# Nanobody variants against a YCII-related domain-containing protein

The target was a YCII-related domain-containing protein from unclassified Armatimonadota.

Target sequence, possibly one domain of the protein: MIASLILAGISALAMTVPNKVSAQEPEFKMRNYILCVLETAPNAPLVESVVLNELQADHLEFLEGLRKQKRALAIGPLEEAGTMRGLVFFDAEKVDKPKEWMASEPMIKRGLLKPRFVTWYASDKTFRPGGEFLDLEALWFAKLDRPEGLPALDAATSQALGEAHMANINLMAKEEILLAAGPMGEDAGNWRGIYIFADRERAEIEAAVMRDAMFKQGRLKLGLYRWYTSRGTFGPVEGS

Starting nanobody, numbered sequentially rather than by an antibody scheme: EVQLVESGGGLVQAGGSLRLSCVASGIRLGRSQNAWYRQPPGNERDWVATIIVWYQFYADSVKGRFTVSRDNAKNTLYLQMNSLEPEDTATYYCWDKKRSIWGQGTLVTVSS

Computed backbone of the complex, before any changes:
């Protein structure tokens, strides 16, 4: 929980200082978002290239419509991500409306794509207004999975790993390499979280992640995929 | 130094095929948008095709005959041109939107 790490440090000196010195910083809150992963459908039909090009135009018009109607906060394609072809982050906390809206999506209706919906818990400051719909910038989408069959940890070890995990998340945010992070909802199974990274070299990102004992000890696995969305949708954490 | 270098042009008979390549150095293709343009002799530069990630867009005059693609590992943009017509005769240019740079061009001549 990235957004919850700013704990009020209470010092003896703070108890004696007049409160009028501090300006109140903007407070962020955690909220649910619905993420739709657009995947290549199993047994997708073969489609003539001219027809596919027309479906592409309808597909892009549909997605742009989600932004114009303020239903989606971020939309864009994944590259070299296996069957995952794109992401849609909805301005919605429950799946009902996103599921209803995506039922009309032209490539989904034609059986070329299928949607997968998951709940994501993240800061209400995660998304900024983006620029033009197809004026894309490159980012990294990180999918954090928990491997099956991990042995249980005692409470002290589990607490220490959790603290180190959160410390590295905060360090990556301070370094401005990490632009967003948050855990998945209970409906996502072993998919435990998402990071969004700035456009740095893959090796730099992987090195930063591997500072975290959760990854070093194999308690989390990193899937790192090139993702594109409208320029300016993300920026450094806490208003940089 | 940042460069885009096109190759694969030449003389071909109508109905034939060519594959153009554009190799980038000093930049990485695939950071946003890449395109092919062409300039017929004595005319202005016309848009041919654009690739945005896995989306491909074509001018009406080339739909169904040309295919744009990109190989990020080779840092190379391609234009596969099939069923060539004399009207396709032009110098073909590679373009990168992020840096707003052009290649030097490669000449394609289609004879009847």
């Amino acid at each position: 929980m990235i957004a919850s790490l700013i704990l009020a440090g209470i010092s003896a000196l703070a108890m004696t200082v007049p409160n009028k010195v501090s300006a109140q910083e903007p407070e962020f809150k955690m909220r649910n978002y619905i993420l739709c992963v657009l995947e290549t459908a199993p047994n997708a039909p073969l489609v003539e290239s001219v027809v596919l090009n027309e479906l592409q135009a309808d597909h892009l018009e549909f997605l742009e419509g989600l932004r114009k109607q303020k239903r989606a906060l971020a939309i864009g394609p994944l590259e070299e991500a296996g069957t995952m072809r794109g992401l849609v982050f909805f301005d919605a906390e429950k799946v009902d409306k996103p599921k209803e809206w995506m039922a009309s999506e032209p490539m989904i209706k034609r059986g070329l794509l299928k949607p997968r919906f998951v709940t994501w818990y993240a800061s209400d400051k995660t998304f900024r207004p983006g620029g033009e719909f197809l004026d894309l910038e490159a980012l990294w989408f990180a999918k954090l999975d928990r491997p099956e069959g991990l042995p249980a940890l005692d409470a002290a070890t589990s607490q220490a790993l959790g603290e180190a995990h959160m410390a590295n998340i905060n360090l990556m945010a301070k370094e401005e390499i990490l632009l967003a992070a948050g855990p998945m909802g209970e409906d996502a199974g072993n998919w435990r979280g998402i990071y969004i990274f700035a456009d740095r070299e893959r090796a730099e990102i992987e090195a930063a992640v591997m500072r975290d004992a959760m990854f070093k000890q194999g308690r989390l696995k990193l899937g790192l995929y090139r993702w594109y969305t409208s320029r300016g949708t993300f920026g450094p954490v806490e208003g940089s | 130094e940042v460069q885009l270098v096109e190759s694969g042009g030449g003389l071909v008979q109508a109905g034939g095929s060519l594959r153009l390549s554009c190799v980038a150095s000093g930049i990485r293709l695939g950071r946003s948008q890449n395109a092919w343009y062409r300039q017929p002799p004595g005319n202005e530069r016309d848009w041919v095709a654009t690739i945005i990630v896995w989306y491909q867009f074509y001018a009406d005059s080339v739909k169904g005959r040309f295919t744009v693609s990109r190989d990020n590992a080779k840092n190379t943009l391609y234009l596969q041109m099939n069923s060539l017509e004399p009207e396709d005769t032009a110098t073909y240019y590679c373009w990168d939107k992020k840096r707003s740079i052009w290649g030097q061009g490669t000449l394609v001549t289609v004879s009847s």

All structures and binding effects described here were computed, not measured.

## 1. F57Y

In the F57Y variant, the predicted interaction with the target was greatly weakened. The binder's Phe57, in CDR2, had packed against target Leu60 and Leu134. Tyrosine adds only a hydroxyl, but a polar group may be costly between these leucines. No reliable complex emerged to confirm this, and the starting design remained the current lead.

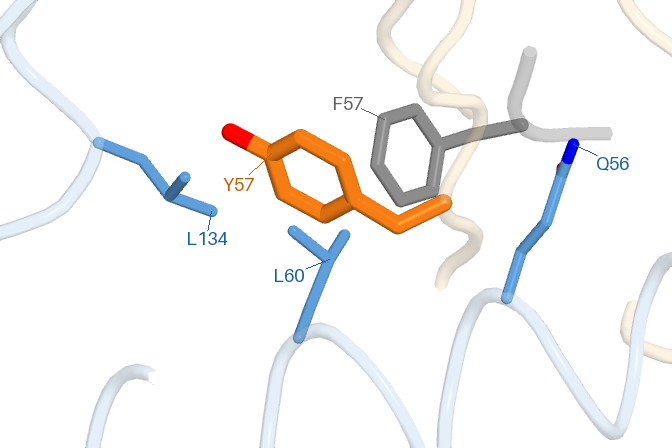
F57Y near target Gln56, Leu60 and Leu134, with the old side chain gray, the new one orange and target residues blue. Throughout, dashed lines are the polar contacts of just the one model drawn; a bond that most other predictions lack is treated as absent in the text.

## 2. R31I/V53I

Given R31I/V53I, predicted binding dropped sharply. The binder's Arg31, in CDR1, had formed a salt bridge with target Asp199 while lying near the like-charged Arg226. Its Val53, in CDR2, had rested against target Pro77, Glu79 and Tyr228. Either the lost charge or the added bulk could have been responsible, but the variant could not be placed reliably and was discarded.

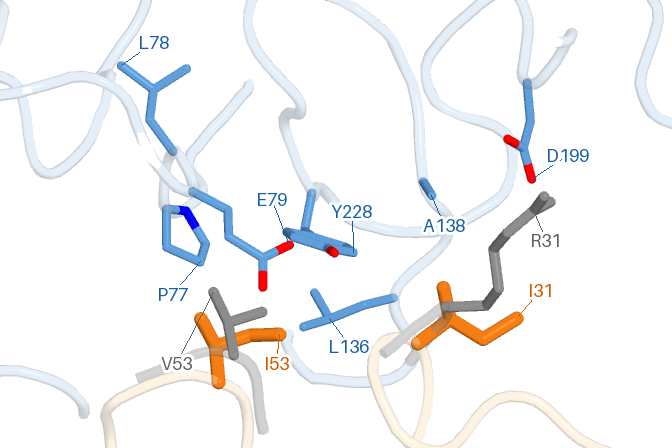
R31I/V53I with target Pro77, Glu79, Asp199 and Tyr228.

## 3. S32I

With S32I, the predicted affinity fell. The binder's Ser32, in CDR1, had made no stable contact, whereas isoleucine packed against target Leu136 and Tyr228. However, binder Ile52 lost its contact with Leu136, and binder Trp54 lost a hydrogen bond to the backbone of target Leu78. The larger side chain apparently competed with CDR2 for the same surface, and it was not retained.

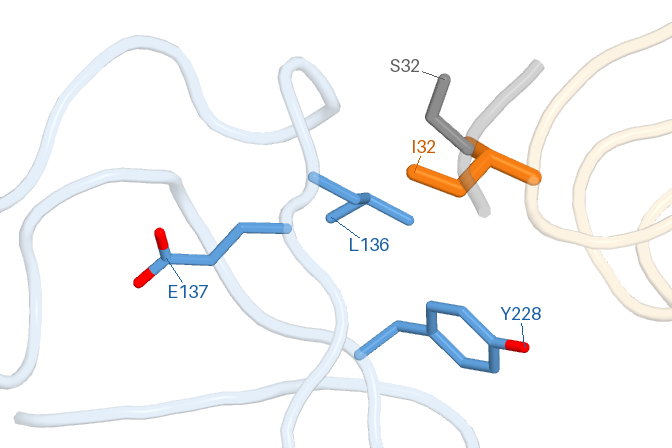
S32I with target Leu136, Glu137 and Tyr228.

## 4. R31E/I52V/Y55W

R31E/I52V/Y55W was predicted to enhance affinity and became the current lead. In CDR2, Tyr55 had packed against target Gln56, His59, Leu60 and Pro77 and hydrogen-bonded to His59. Trp55 gave up that bond but reached a broader, largely nonpolar surface suited to an indole ring: Leu60, Leu63, Ile75, Gly76, Pro77, Phe133 and Leu136. Shortening binder residue 52 to valine exchanged contact with target Leu134 for Tyr228 while keeping Leu136. Binder Glu31 lacked the salt bridge to Asp199 and only grazed the target.

The binder also shifted. Its Gln33 gained packing on target Tyr228 and a hydrogen bond to the Leu136 backbone, and its Trp54 reached target His59. Hydrogen bonds from binder Gly30, Trp54 and Gln56 to target Tyr228, Leu78 and Gln56, respectively, were lost. The tryptophan was a plausible contributor, but the mutations' effects could not be separated.

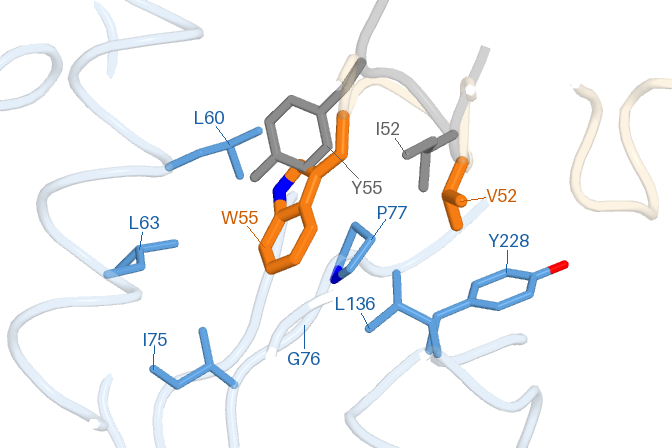
Y55W and I52V with target Leu60, Leu63, Ile75, Pro77, Leu136 and Tyr228.

## 5. W54N

W54N came out behind the current lead in predicted binding. The binder's Trp54, in CDR2, had packed against target His59, Arg85 and Met107 and hydrogen-bonded to the Arg85 backbone. Asparagine only brushed target Gln56, Pro77 and Arg85. Although it can donate hydrogen bonds, it was probably too small to span the helical and strand residues covered by the indole. Trp54 was kept.

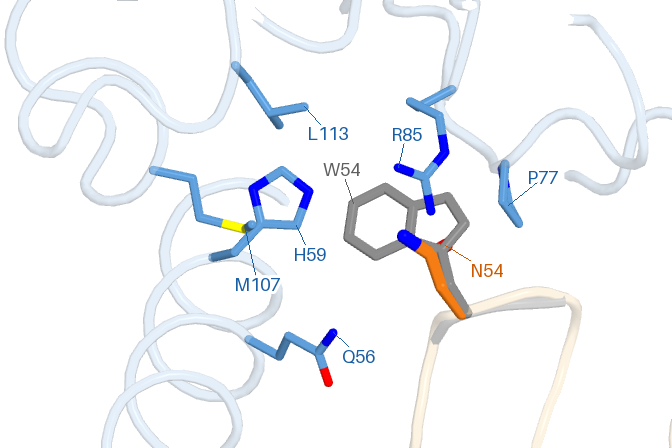
W54N with target His59, Pro77, Arg85 and Met107.

## 6. E31K/F57I

In the E31K/F57I variant, the predicted interaction was essentially preserved. Binder Lys31 formed salt bridges with target Glu79 and Glu80, in an acidic loop that Glu31 had scarcely reached. Binder Phe57 had contacted target Leu60, Leu134 and Leu136, while the smaller isoleucine kept only Leu134. The gain and loss may have cancelled, or both may have mattered little. The current lead was unchanged.

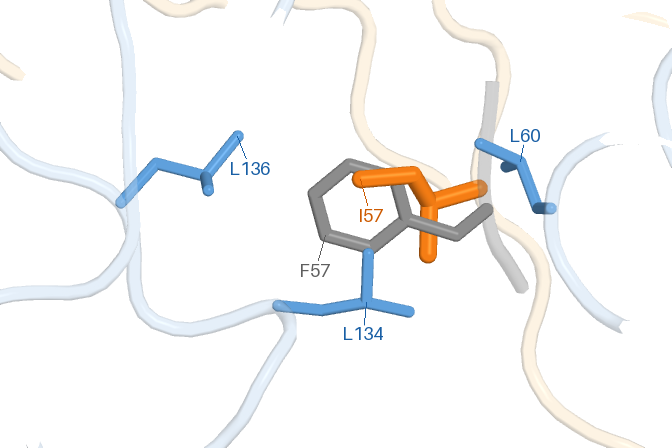
F57I with target Leu60, Leu134 and Leu136.

## 7. S32Q/V52T

Given S32Q/V52T, modelled binding dropped steeply. Binder Ser32 had only grazed target Tyr228, whereas Val52 had packed against both Leu136 and Tyr228. Glutamine added length at a possibly crowded position, and threonine put a hydroxyl into a hydrophobic contact. No dependable binding mode was found to distinguish these explanations, and neither mutation was kept.

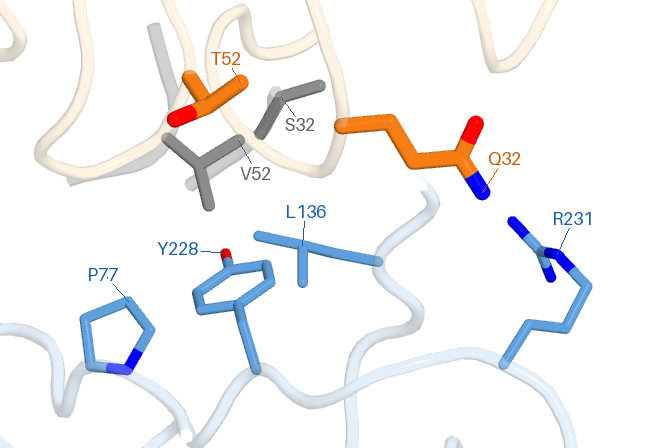
V52T and S32Q with target Pro77, Leu136, Tyr228 and Arg231.

## 8. G30S/F57I

With G30S/F57I, the predicted affinity rose, and the variant became the current lead. In CDR1, Gly30 had lightly touched target Glu79, and serine lightly touched both Glu79 and Glu80. Binder Ile57 again kept target Leu134 while losing Leu60 and Leu136. These contacts did not explain the gain. Serine may have restrained the loop, being less flexible than glycine, but neither mutation was tested alone.

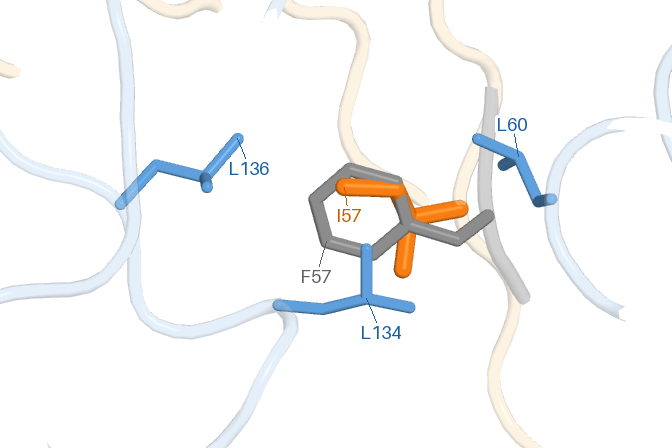
F57I with target Leu60, Leu134 and Leu136.

## 9. Q56K

Q56K was predicted to be roughly affinity-neutral. Both glutamine and lysine at this CDR2 position made only glancing contact with target Asn53, Gln56 and Leu60. The added charge found no acidic partner on this helical surface, consistent with a peripheral position. The binder kept its glutamine.

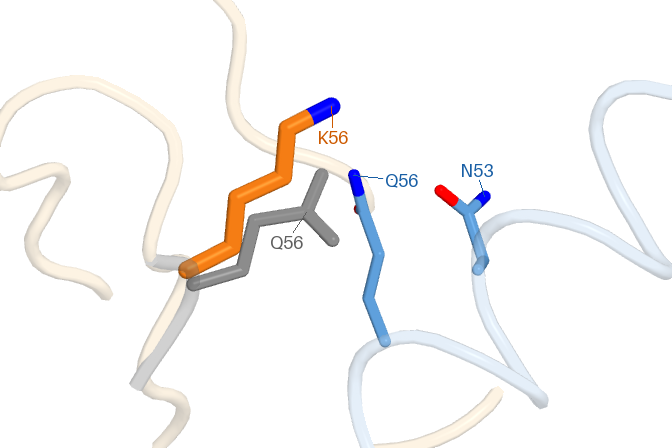
Q56K with target Asn53 and Gln56.

## 10. V52I

V52I, which restored the starting residue, fell behind the current lead in predicted binding. Isoleucine packed against target Leu136 and Tyr228 just as valine had, but Lys97 in the binder's CDR3 lost its hydrogen bond to the Leu136 backbone. The extra carbon may have nudged the binder away from this strand without providing new contacts. Val52 was retained.

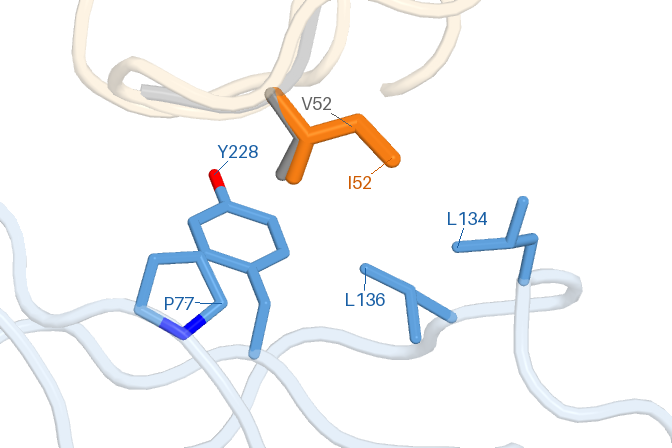
V52I with target Pro77, Leu134, Leu136 and Tyr228.

## 11. S32D/V52T/V53I

In the S32D/V52T/V53I variant, the predicted interaction was severely weakened. Binder Ser32, Val52 and Val53 had all bordered target Tyr228, with Val52 also packing on Leu136 and Val53 on Pro77, Leu78 and Glu79. The mutations brought a charge, a hydroxyl and extra bulk around the same aromatic ring. Without a credible complex, the cause could not be assigned, and the variant was dropped.

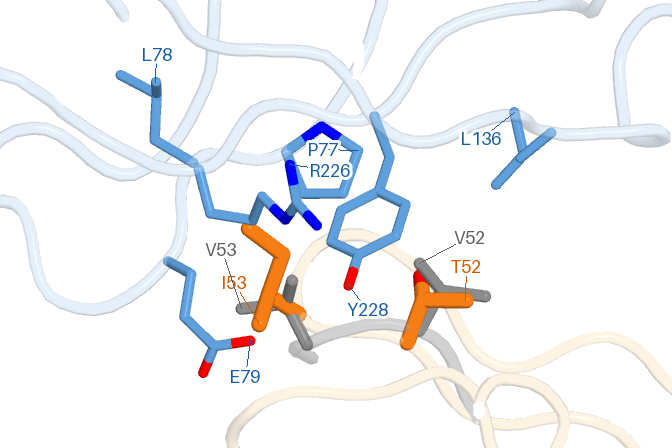
V53I and V52T, overlaid on the earlier design's pose, with target Pro77, Glu79, Leu136 and Tyr228.

## 12. V53A

Given V53A, predicted binding rose, and this variant became the current lead. Alanine gave up valine's contact with target Leu78 but still packed against Pro77, Glu79 and Tyr228. Meanwhile, binder Ser30 gained packing on target Glu79, and the backbone of binder Glu31 gained a hydrogen bond to target Arg226. The smaller side chain probably let CDR1 settle closer, outweighing a new like-charge approach between binder Glu31 and target Glu201.

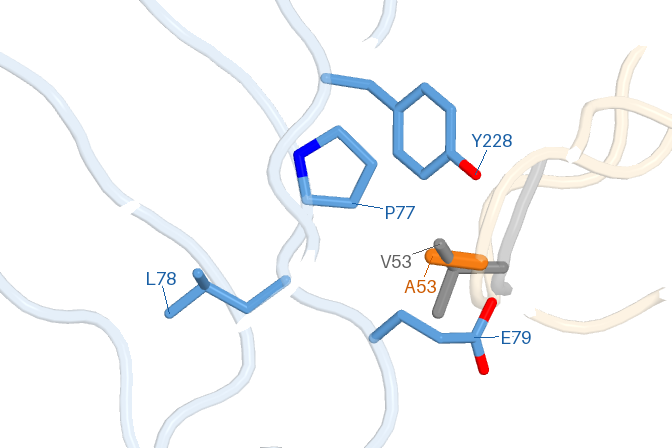
V53A with target Pro77, Leu78, Glu79 and Tyr228.

## 13. V52T

With V52T alone, the predicted affinity fell sharply. No reliable complex replaced the one in which binder Val52 packed against target Leu136 and Tyr228. Threonine nearly matches valine in shape, so polarity was the likely cause. This mutation might also have sufficed to undermine variants 7 and 11, leaving their other mutations unresolved. The current lead was unchanged.

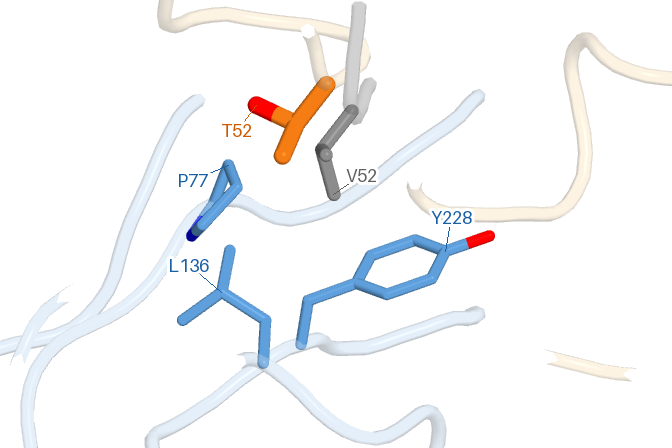
V52T with target Pro77, Leu136 and Tyr228.

## 14. V52A

V52A was predicted to be strongly affinity-reducing and was set aside. Alanine removed the methyl branches with which binder Val52 had met target Leu136 and Tyr228, and the binding mode became uncertain. Together with the isoleucine and threonine results, this suggested a site that required both nonpolar character and a close match in size.

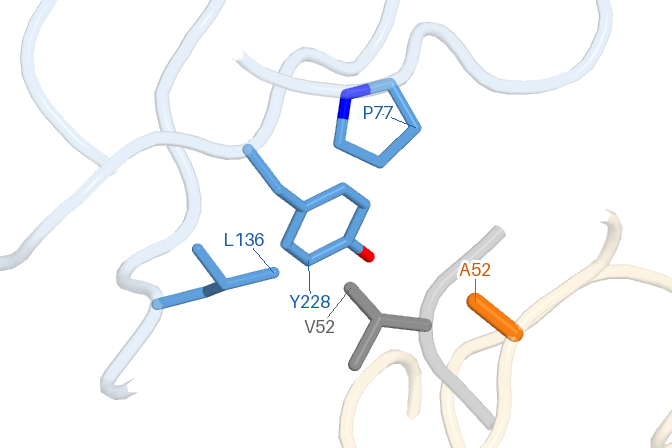
V52A with target Pro77, Leu136 and Tyr228.

## 15. S32Y/A53M/K97R

S32Y/A53M/K97R came out far behind the current lead in predicted binding. The backbone of binder Ser32 had hydrogen-bonded to target Tyr228, and Ala53 had fitted against Pro77, Glu79 and Tyr228. Binder Lys97 had bonded to the target's Leu136 backbone near Arg231, a like charge that arginine would not relieve. Crowding around Tyr228 was plausible, but no trustworthy complex was obtained, and all the mutations were discarded.

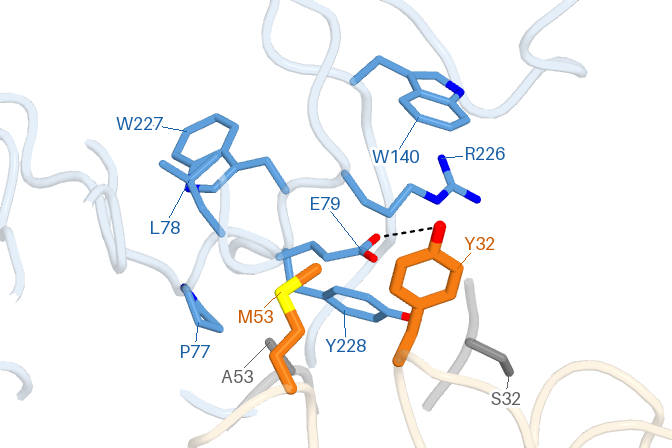
A53M and S32Y with target Pro77, Glu79, Trp140, Arg226 and Tyr228.

## 16. V52W/A53Y

In the V52W/A53Y variant, the predicted interaction was greatly weakened. Large aromatic rings replaced the compact binder side chains that had fitted against target Leu136, Tyr228, Pro77 and Glu79. The variant could not be positioned with confidence. Steric crowding was a likely reason, since smaller increases in size had already been disfavored at both positions. The current lead was retained.

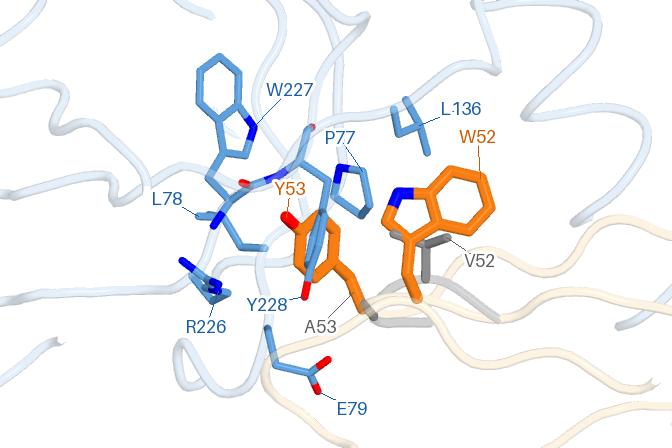
A53Y and V52W, overlaid on the earlier design's pose, with target Pro77, Glu79, Leu136 and Tyr228.

## Final design and target preferences

The best design was variant 12, which carried G30S/R31E/I52V/V53A/Y55W/F57I. It had a confidently modelled interface and was predicted to bind far better than the starting nanobody.

Final sequence: EVQLVESGGGLVQAGGSLRLSCVASGIRLSESQNAWYRQPPGNERDWVATIVAWWQIYADSVKGRFTVSRDNAKNTLYLQMNSLEPEDTATYYCWDKKRSIWGQGTLVTVSS

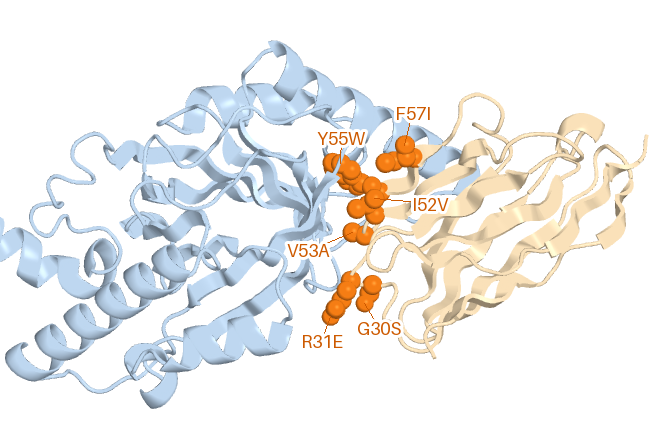
The final complex, with the target pale blue, the binder pale orange and side chains that differ from the start shown as orange spheres.

The predictions favored a CDR2 with compact residues followed by large aromatic ones. Binder position 52 needed valine against target Leu136 and Tyr228, and position 53 did best with alanine against Pro77, Glu79 and Tyr228. Trp54 covered target His59, Pro77, Arg85 and Met107, while Trp55 occupied the hydrophobic surface running from Leu60 and Leu63 to Phe133 and Leu136. Position 57 accommodated phenylalanine or isoleucine beside target Leu134.

Polar contacts surrounded this core. The backbones of binder Glu31 and Ser32 bonded to target Tyr228, and binder Gln33 and Lys97 bonded to the Leu136 backbone. Binder Arg28 and framework Arg70 and Asn72 engaged the acidic Glu79 and Glu80, while binder Lys98 paired with target Glu201. These contacts were modelled, but their individual contributions were not isolated. Position 56 tolerated lysine, as did position 31 in combination with F57I.

The predictions argued against polarity or a change of size at binder position 52, added bulk at 32 or 53, a small polar replacement for Trp54, and tyrosine at 57. Around target Leu136 and Tyr228, they favored a close fit that preserved backbone hydrogen bonds over additional side-chain contact.